Tuning a nanobody against a winged helix DNA-binding protein

A tyrosine on one of the target's helices is the landmark of this site, with two acidic residues close by and a largely hydrophobic patch alongside. The target is a winged helix DNA-binding protein from Eubacteriales, possibly just one domain of it, and the binder is a 125-residue nanobody. Every structure and every effect on binding described here is computed, and none is measured.

Target sequence: MEKNMPAADSIEAYRAVYWGLEALYGLCAKACGLSEMEYWVLLSLHDGVETQSAISGVLGVSRQTVNSACKLLVKKGLLSMEALEDNLRVKHMRLTEAGQQFVQDYMEEIFRIEEDVWRAFSQAERAALVSLTRKYSALMQAALEKKK

Starting nanobody: QVQLQESGGGLVQPGGSLRLSCAASGLTSNIKNMGWFRQAPGKEREFVAMIIVFIGSTDYADSVKGRFTISRDNGKNTVYLQMDSLKPEDTAVYYCAALLRISLNIGDEYRYDSWGQGTQVTVSS

In silico complex, binder last:
């Protein structure tokens, strides 16, 4: 008899599922030989988000955290930073040729795995997962903004 | 499609050092990771070290951390295992292995696609 197990629809059960999924993505980053922040920075660049400020906004972390990950990625030869001629204060980050090859060889394999997982869901389940996750995020954000 | 050849094994005294090499040939552009496993007599094969070939990131079994160093050449077709401060319990056949796909568990020998024939390391006084 399992006493003290949270109900299947409890916030505790949701948190456990959420942290389990987060841990899986941590393992994905490790499988690529990257820290989680390095992984998410590269994914952001792949998706067309090209400045440290924009990446900081997307990931919800400080610009300094993004900058530290970017420096490590530059040292690995995977990205470069360049100033635009019109605005020398804003540096665009670009995947190098090696960085593009790395994303293709390592990260795109994970993307294909995600696609296979996604295909195992029905269309209704996929739509529900996206809409319910968006709803949870919006309600959390609104609740946090109401607190003093 | 990938062949692996180890070299550098031998007999060494406790506290000594050896350097193992693993040369890969064939479709080496498909290799994502290379690693070392070892098998002592009567024991299961166990993970030792691995390297992400493209960027050089490494990982180690706890039992060898700080004593062994895995590295690669610039062409990424040869991997080395520098073994320092060797102990009698490091005595084993050492196998090079290559992984051609992403694996979430680098210590799981069943995930590795290609294997060398092994090289004997004996640590004895």
């Amino acid at each position: 008899m399992e006493k003290n197990m949270p109900a299947a629809d409890s916030i505790e059960a949701y948190r456990a599922v959420y942290w389990g999924l987060e841990a899986l993505y941590g393992l994905c980053a490790k499988a690529c030989g990257l820290s989680e922040m390095e992984y998410w920075v590269l994914l952001s660049l792949h998706d067309g988000v090209e400045t440290q400020s924009a990446i900081s906004g997307v990931l919800g972390v400080s610009r300094q955290t993004v900058n530290s990950a970017c420096k490590l990625l530059v040292k690995k030869g995977l990205l470069s930073m360049e100033a635009l001629e019109d605005n020398l204060r804003v540096k665009h980050m670009r995947l190098t040729e090696a960085g593009q090859q790395f994303v293709q060889d390592y990260m795109e394999e994970i993307f294909r795995i995600e696609e296979d997982v996604w295909r195992a869901f029905s269309q209704a389940e996929r739509a529900a997962l996206v809409s319910l996750t968006r709803k949870y995020s919006a309600l959390m954000q609104a609740a946090l903004e109401k607190k003093k | 499609q990938v062949q692996l050849q180890e070299s550098g094994g031998g007999l060494v005294q406790p506290g000594g050092s050896l350097r193992l090499s693993c040369a890969a040939s064939g479709l080496t552009s498909n290799i994502k990771n290379m690693g070392w496993f070892r098998q002592a007599p009567g024991k299961e094969r166990e993970f030792v070290a691995m390297i992400i070939v493209f960027i050089g990131s490494t990982d180690y079994a706890d039992s060898v951390k700080g004593r062994f160093t895995i590295s690669r050449d610039n062409g990424k077709n040869t991997v080395y295992l520098q073994m320092d401060s060797l102990k009698p319990e490091d005595t084993a056949v050492y196998y090079c292995a290559a992984l051609l796909r992403i694996s979430l568990n680098i210590g799981d020998e069943y995930r590795y696609d290609s294997w060398g024939q092994g090289t004997q390391v004996t640590v004895s006084s």

Numbering is sequential along each chain, and substitutions are always in the binder. In the starting model, that tyrosine, target Tyr106, touches all three binder loops: Lys32 in CDR1, Ile52 and Phe54 in CDR2, and Ile102 in CDR3. Each step modifies the current lead, initially this starting design, and is compared with it.

Lys32→Arg + Ser103→Arg + Leu104→Phe is predicted to be severely damaging. Binder Lys32 had a salt bridge to target Glu109 and hydrogen bonds to Asp105 and Tyr106, while in CDR3, Ser103 grazed target Ala31 and Leu104 rested on Leu27 and Cys28. All three side chains grow, but the variant cannot be placed reliably on the target, so no single culprit emerges.

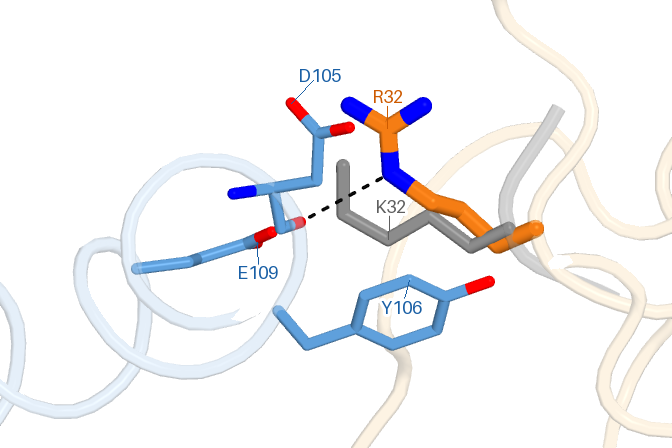
Lys32→Arg beside target Asp105, Tyr106 and Glu109, with the old side chain gray, the new one orange and target residues blue. Only one of the repeated predictions is pictured each time, with dashes for its possible hydrogen bonds; the text follows the consensus of the predictions, so the two can differ.

Ser57→Leu is computed to be highly unfavorable. This CDR2 serine lies against target Gly33, in a loop, and hydrogen-bonds to its backbone. Leucine yields no trustworthy complex, plausibly because it is bulkier and has no hydroxyl to offer.

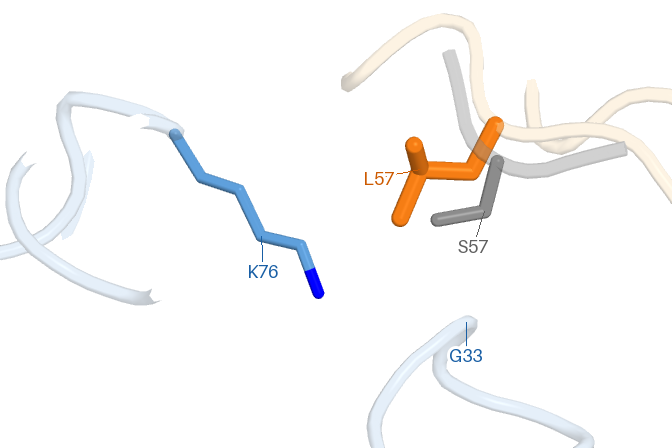
Ser57→Leu near target Gly33 and Lys76.

With Ser57→His, predicted affinity decreases. The binding mode is again uncertain. Histidine can form hydrogen bonds, so polarity alone seems insufficient, and its ring may be too large to sit where serine meets target Gly33.

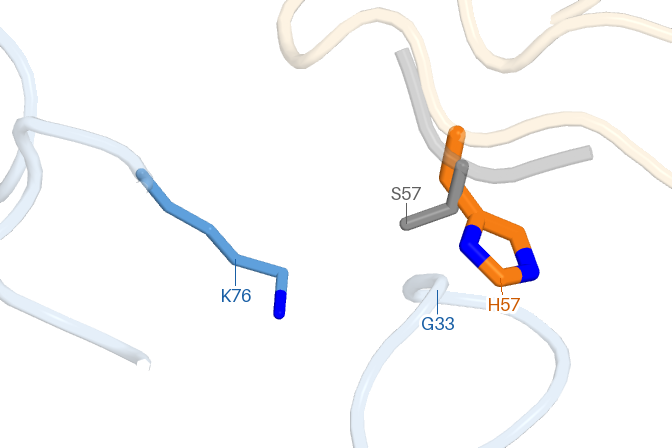
Ser57→His with target Gly33 and Lys76.

Ile102→Val is predicted to be neutral. Valine keeps isoleucine's contacts with target Tyr106 and Glu109, including a backbone hydrogen bond to the latter, so the extra carbon appears dispensable. Binder Lys32 trades its hydrogen bond to target Asp105 for simple contact. The lead is unchanged.

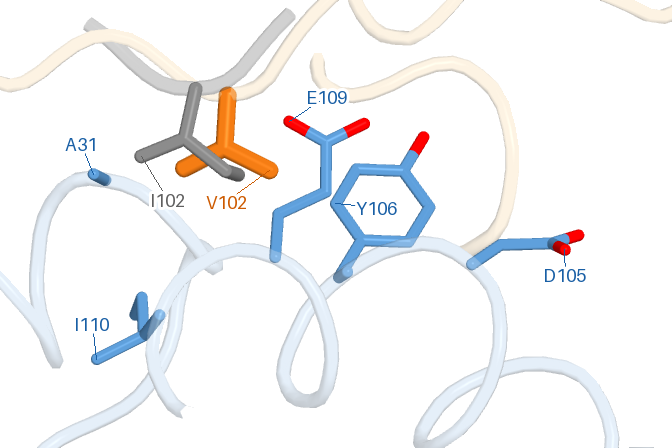
Ile102→Val near target Tyr106, Glu109 and Ile110.

Ser57→Thr is predicted to be tolerated, with no real gain, and is not kept. Threonine preserves both the hydrogen bond and the contact with target Gly33, although binder Lys32 loses its salt bridge. Taken with leucine and histidine, this suggests the position suits a small hydroxyl-bearing side chain.

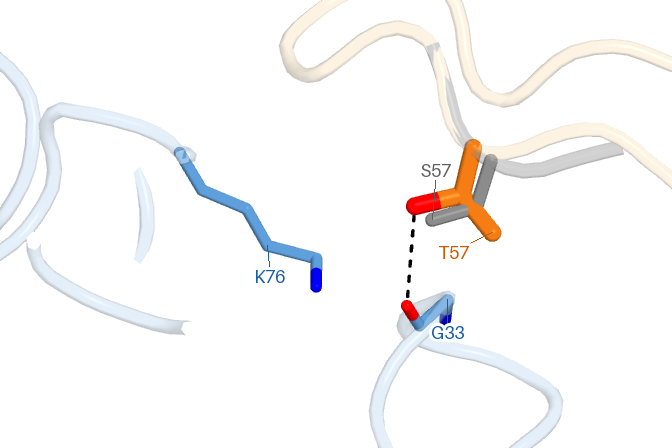
Ser57→Thr next to target Gly33 and Lys76.

Asn33→Phe is far inferior by the score. The CDR1 asparagine only brushed target Tyr106, and with phenylalanine there is no dependable model of the complex. The contacts leave such a large penalty unexplained.

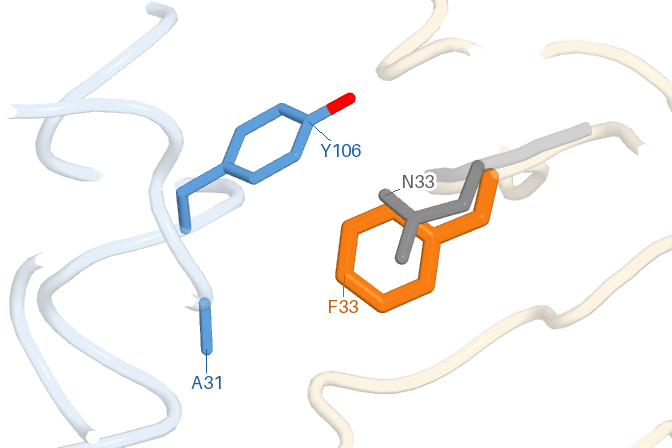
Asn33→Phe with target Ala31 and Tyr106.

Asn33→Tyr is predicted to be advantageous and becomes the current lead. Where asparagine made little contact, tyrosine hydrogen-bonds to the backbone of target Ala31. It differs from phenylalanine only by a hydroxyl, so a ring here probably needs that polar anchor. The gain comes despite binder Ile55 losing contact with target Lys76, and Ser57 its packing against target Gly33.

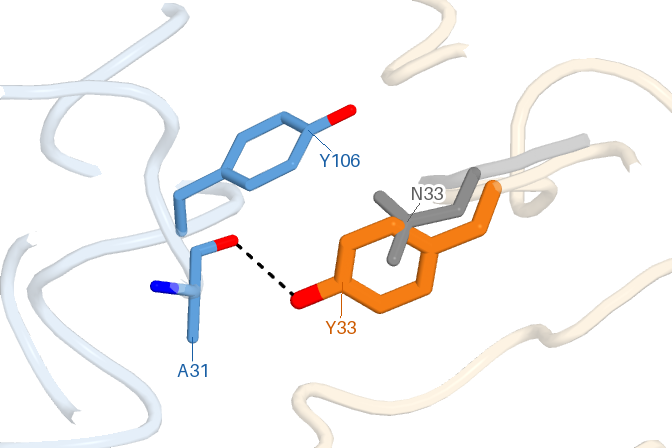
Asn33→Tyr with target Ala31 and Tyr106.

With Leu104→Phe, predicted affinity increases, and the substitution is kept. Leucine reached target Leu27 and Cys28, whereas phenylalanine covers Cys28, Ala31, Ile110 and Ile113. The larger ring likely buries more of the hydrophobic surface between two target helices. Binder Ser57 settles back against target Gly33, while Lys32 gives up its hydrogen bond to target Asp105. The same substitution was in the first step, which shows how little a combined result says about each part.

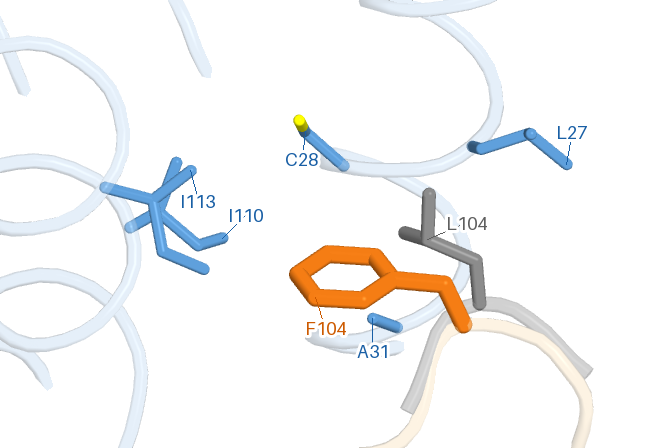
Leu104→Phe among target Leu27, Cys28, Ala31, Ile110 and Ile113.

Ile55→Val + Ile102→Val + Ser103→Arg is computed to be unfavorable, so the lead stands. In CDR2, Val55 retains target Gly33, Leu78 and Phe102 and adds Lys76. Binder Val102 keeps its partners, and Arg103 skims target Ala31 just as serine did. These contacts do not explain the decline. Arg103 has now appeared in two inferior variants, but never alone, so it is only a suspect.

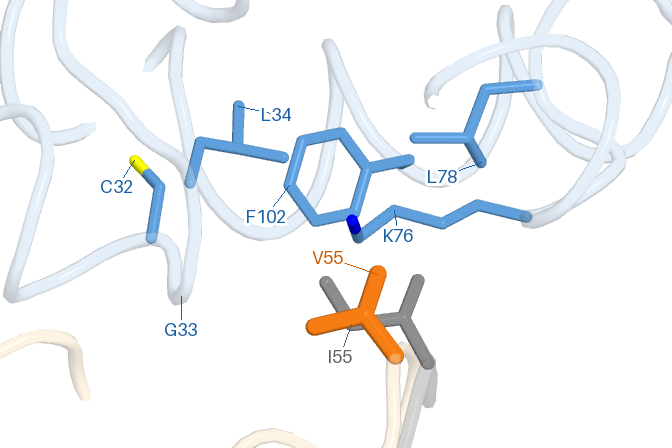
Ile55→Val near target Gly33, Lys76, Leu78 and Phe102.

Ile52→Val + Ile106→Leu + Arg111→Ser is superior by the score, and all three carry forward. Binder Val52 touches target Cys32 and Tyr106, as isoleucine did, and the two CDR3 positions have no persistent target contact before or after. Elsewhere, binder Tyr33 now leans on target Tyr106 and Ile55 regains target Lys76. The loops may be seating better, but no one substitution can take the credit.

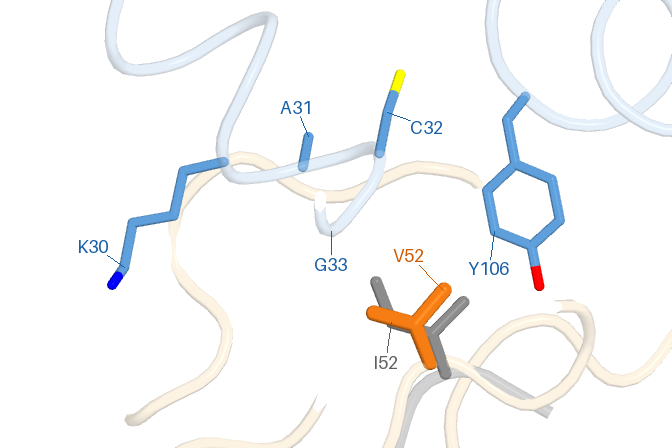
Ile52→Val near target Cys32, Gly33 and Tyr106.

Ile102→Val, on this newer background, is again predicted to be neutral. Either side chain contacts target Tyr106 and Glu109. Binder Phe104 loses a contact with target Leu27 that it has in the current lead, at no evident cost. Isoleucine stays.

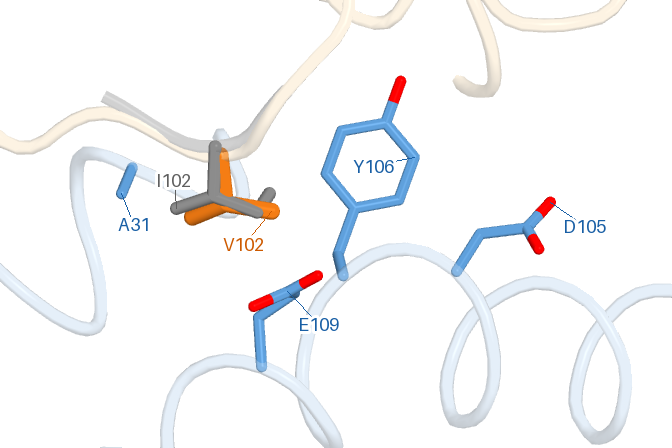
Ile102→Val alongside target Asp105, Tyr106 and Glu109.

Phe54→Ser + Ser57→Thr + Ile102→Val + Phe104→Leu is predicted to be deleterious and is dropped. Binder Ser54 keeps the contact and backbone hydrogen bond with target Tyr106 but loses Ala98, Gln101 and Phe102. Binder Leu104 retreats to target Leu27 and Cys28, giving up Ala31, Ile110 and Ile113. Thr57 and Val102 keep their contacts and were each neutral alone, so removing the two rings is the likely cause, though their shares cannot be separated.

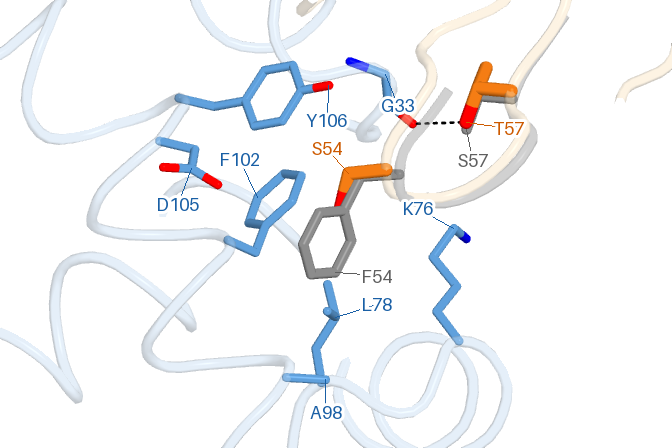
Phe54→Ser + Ser57→Thr with target Gly33, Ala98, Phe102 and Tyr106.

Ile55→Val + Ser57→Thr + Asp59→Tyr + Leu99→Met is predicted to be beneficial and gives a new lead. In CDR2, Asp59 had a salt bridge to target Lys30, while Tyr59 lies against that lysine and hydrogen-bonds to its backbone. Lysine's long carbon chain is a reasonable partner for a ring. Binder Val55 loses only target Leu34, Thr57 holds on to target Gly33, and position 99 in CDR3 still has no lasting contact.

Around them, binder Phe54 gains target Leu78 and binder Leu106 reaches Lys30, while Val52 and Ile102 let go of target Cys32 and Glu109, respectively. Tyr59 is the most visible change, but its contribution is not isolated.

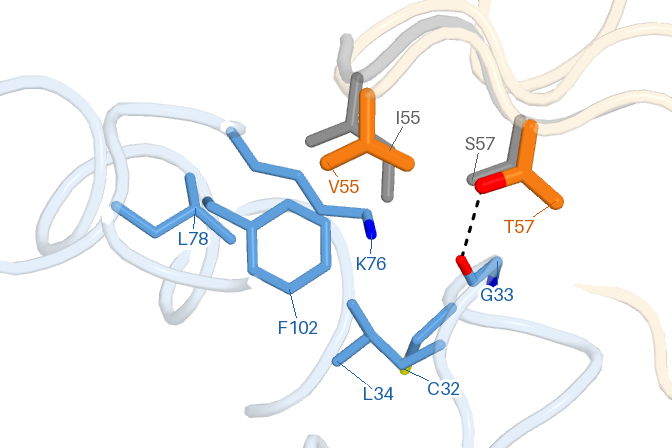
Ile55→Val + Ser57→Thr near target Gly33, Leu34, Lys76, Leu78 and Phe102.

With Tyr33→Gln, predicted affinity decreases sharply. Glutamine keeps the hydrogen bond to the backbone of target Ala31 but loses the ring's packing against Ala31 and Tyr106. Added contacts from binder Val52 and Ile102 do not compensate, and tyrosine stays. Since phenylalanine also fared badly, tyrosine's advantage seems to need ring and hydroxyl together.

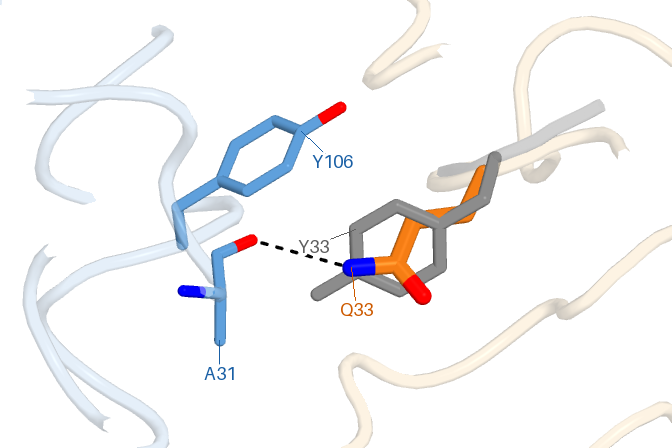
Tyr33→Gln beside target Ala31 and Tyr106.

Tyr33→Met + Phe54→Leu + Tyr59→Ala + Ser103→Glu is predicted to be very damaging. It removes three binder rings that lay against target Ala31, Tyr106, Phe102 and Lys30, and puts a charge where serine scarcely met Ala31. No reliable complex results. Lost aromatic packing and tyrosine hydrogen bonds are a plausible cause, but the blame cannot be divided.

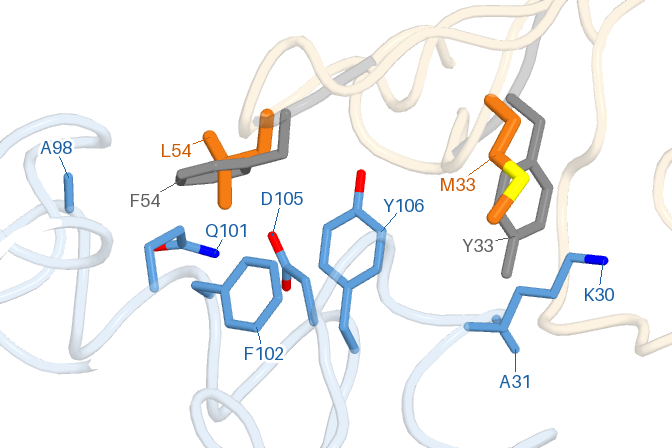
Phe54→Leu + Tyr33→Met with target Lys30, Ala31, Phe102 and Tyr106.

The best design overall is therefore the lead that introduced Tyr59. It is far superior to the start by the score, and its interface is modelled with confidence. It carries Asn33→Tyr + Ile52→Val + Ile55→Val + Ser57→Thr + Asp59→Tyr + Leu99→Met + Leu104→Phe + Ile106→Leu + Arg111→Ser.

Final nanobody: QVQLQESGGGLVQPGGSLRLSCAASGLTSNIKYMGWFRQAPGKEREFVAMIVVFVGTTYYADSVKGRFTISRDNGKNTVYLQMDSLKPEDTAVYYCAAMLRISFNLGDEYSYDSWGQGTQVTVSS

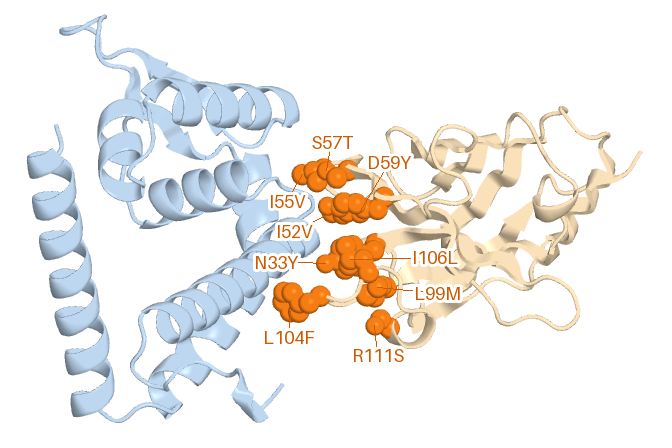
The whole final complex, with the target pale blue, the binder pale orange and side chains that differ from the start as orange spheres.

For this target, the predictions favor hydrophobic coverage anchored by hydrogen bonds to the target backbone. Binder residues Lys32, Tyr33, Val52, Phe54 and Ile102 surround target Tyr106. The clearest preferences are tyrosine at binder position 33, bonding to target Ala31, and phenylalanine at 104, spanning target Leu27, Cys28, Ala31, Ile110 and Ile113. Phe54 over target Phe102 and Tyr59 on target Lys30 also look valuable, though neither was varied alone. Position 57 favors serine or threonine against target Gly33, while isoleucine or valine can serve at 52, 55 and 102. Neither starting salt bridge survives in the best model.

The predictions argue against bulky residues at binder position 57, against replacing Tyr33 with only a ring or only a polar group, and against stripping out the interface aromatics. More tentatively, avoid charge at 103, which appeared only in inferior combinations.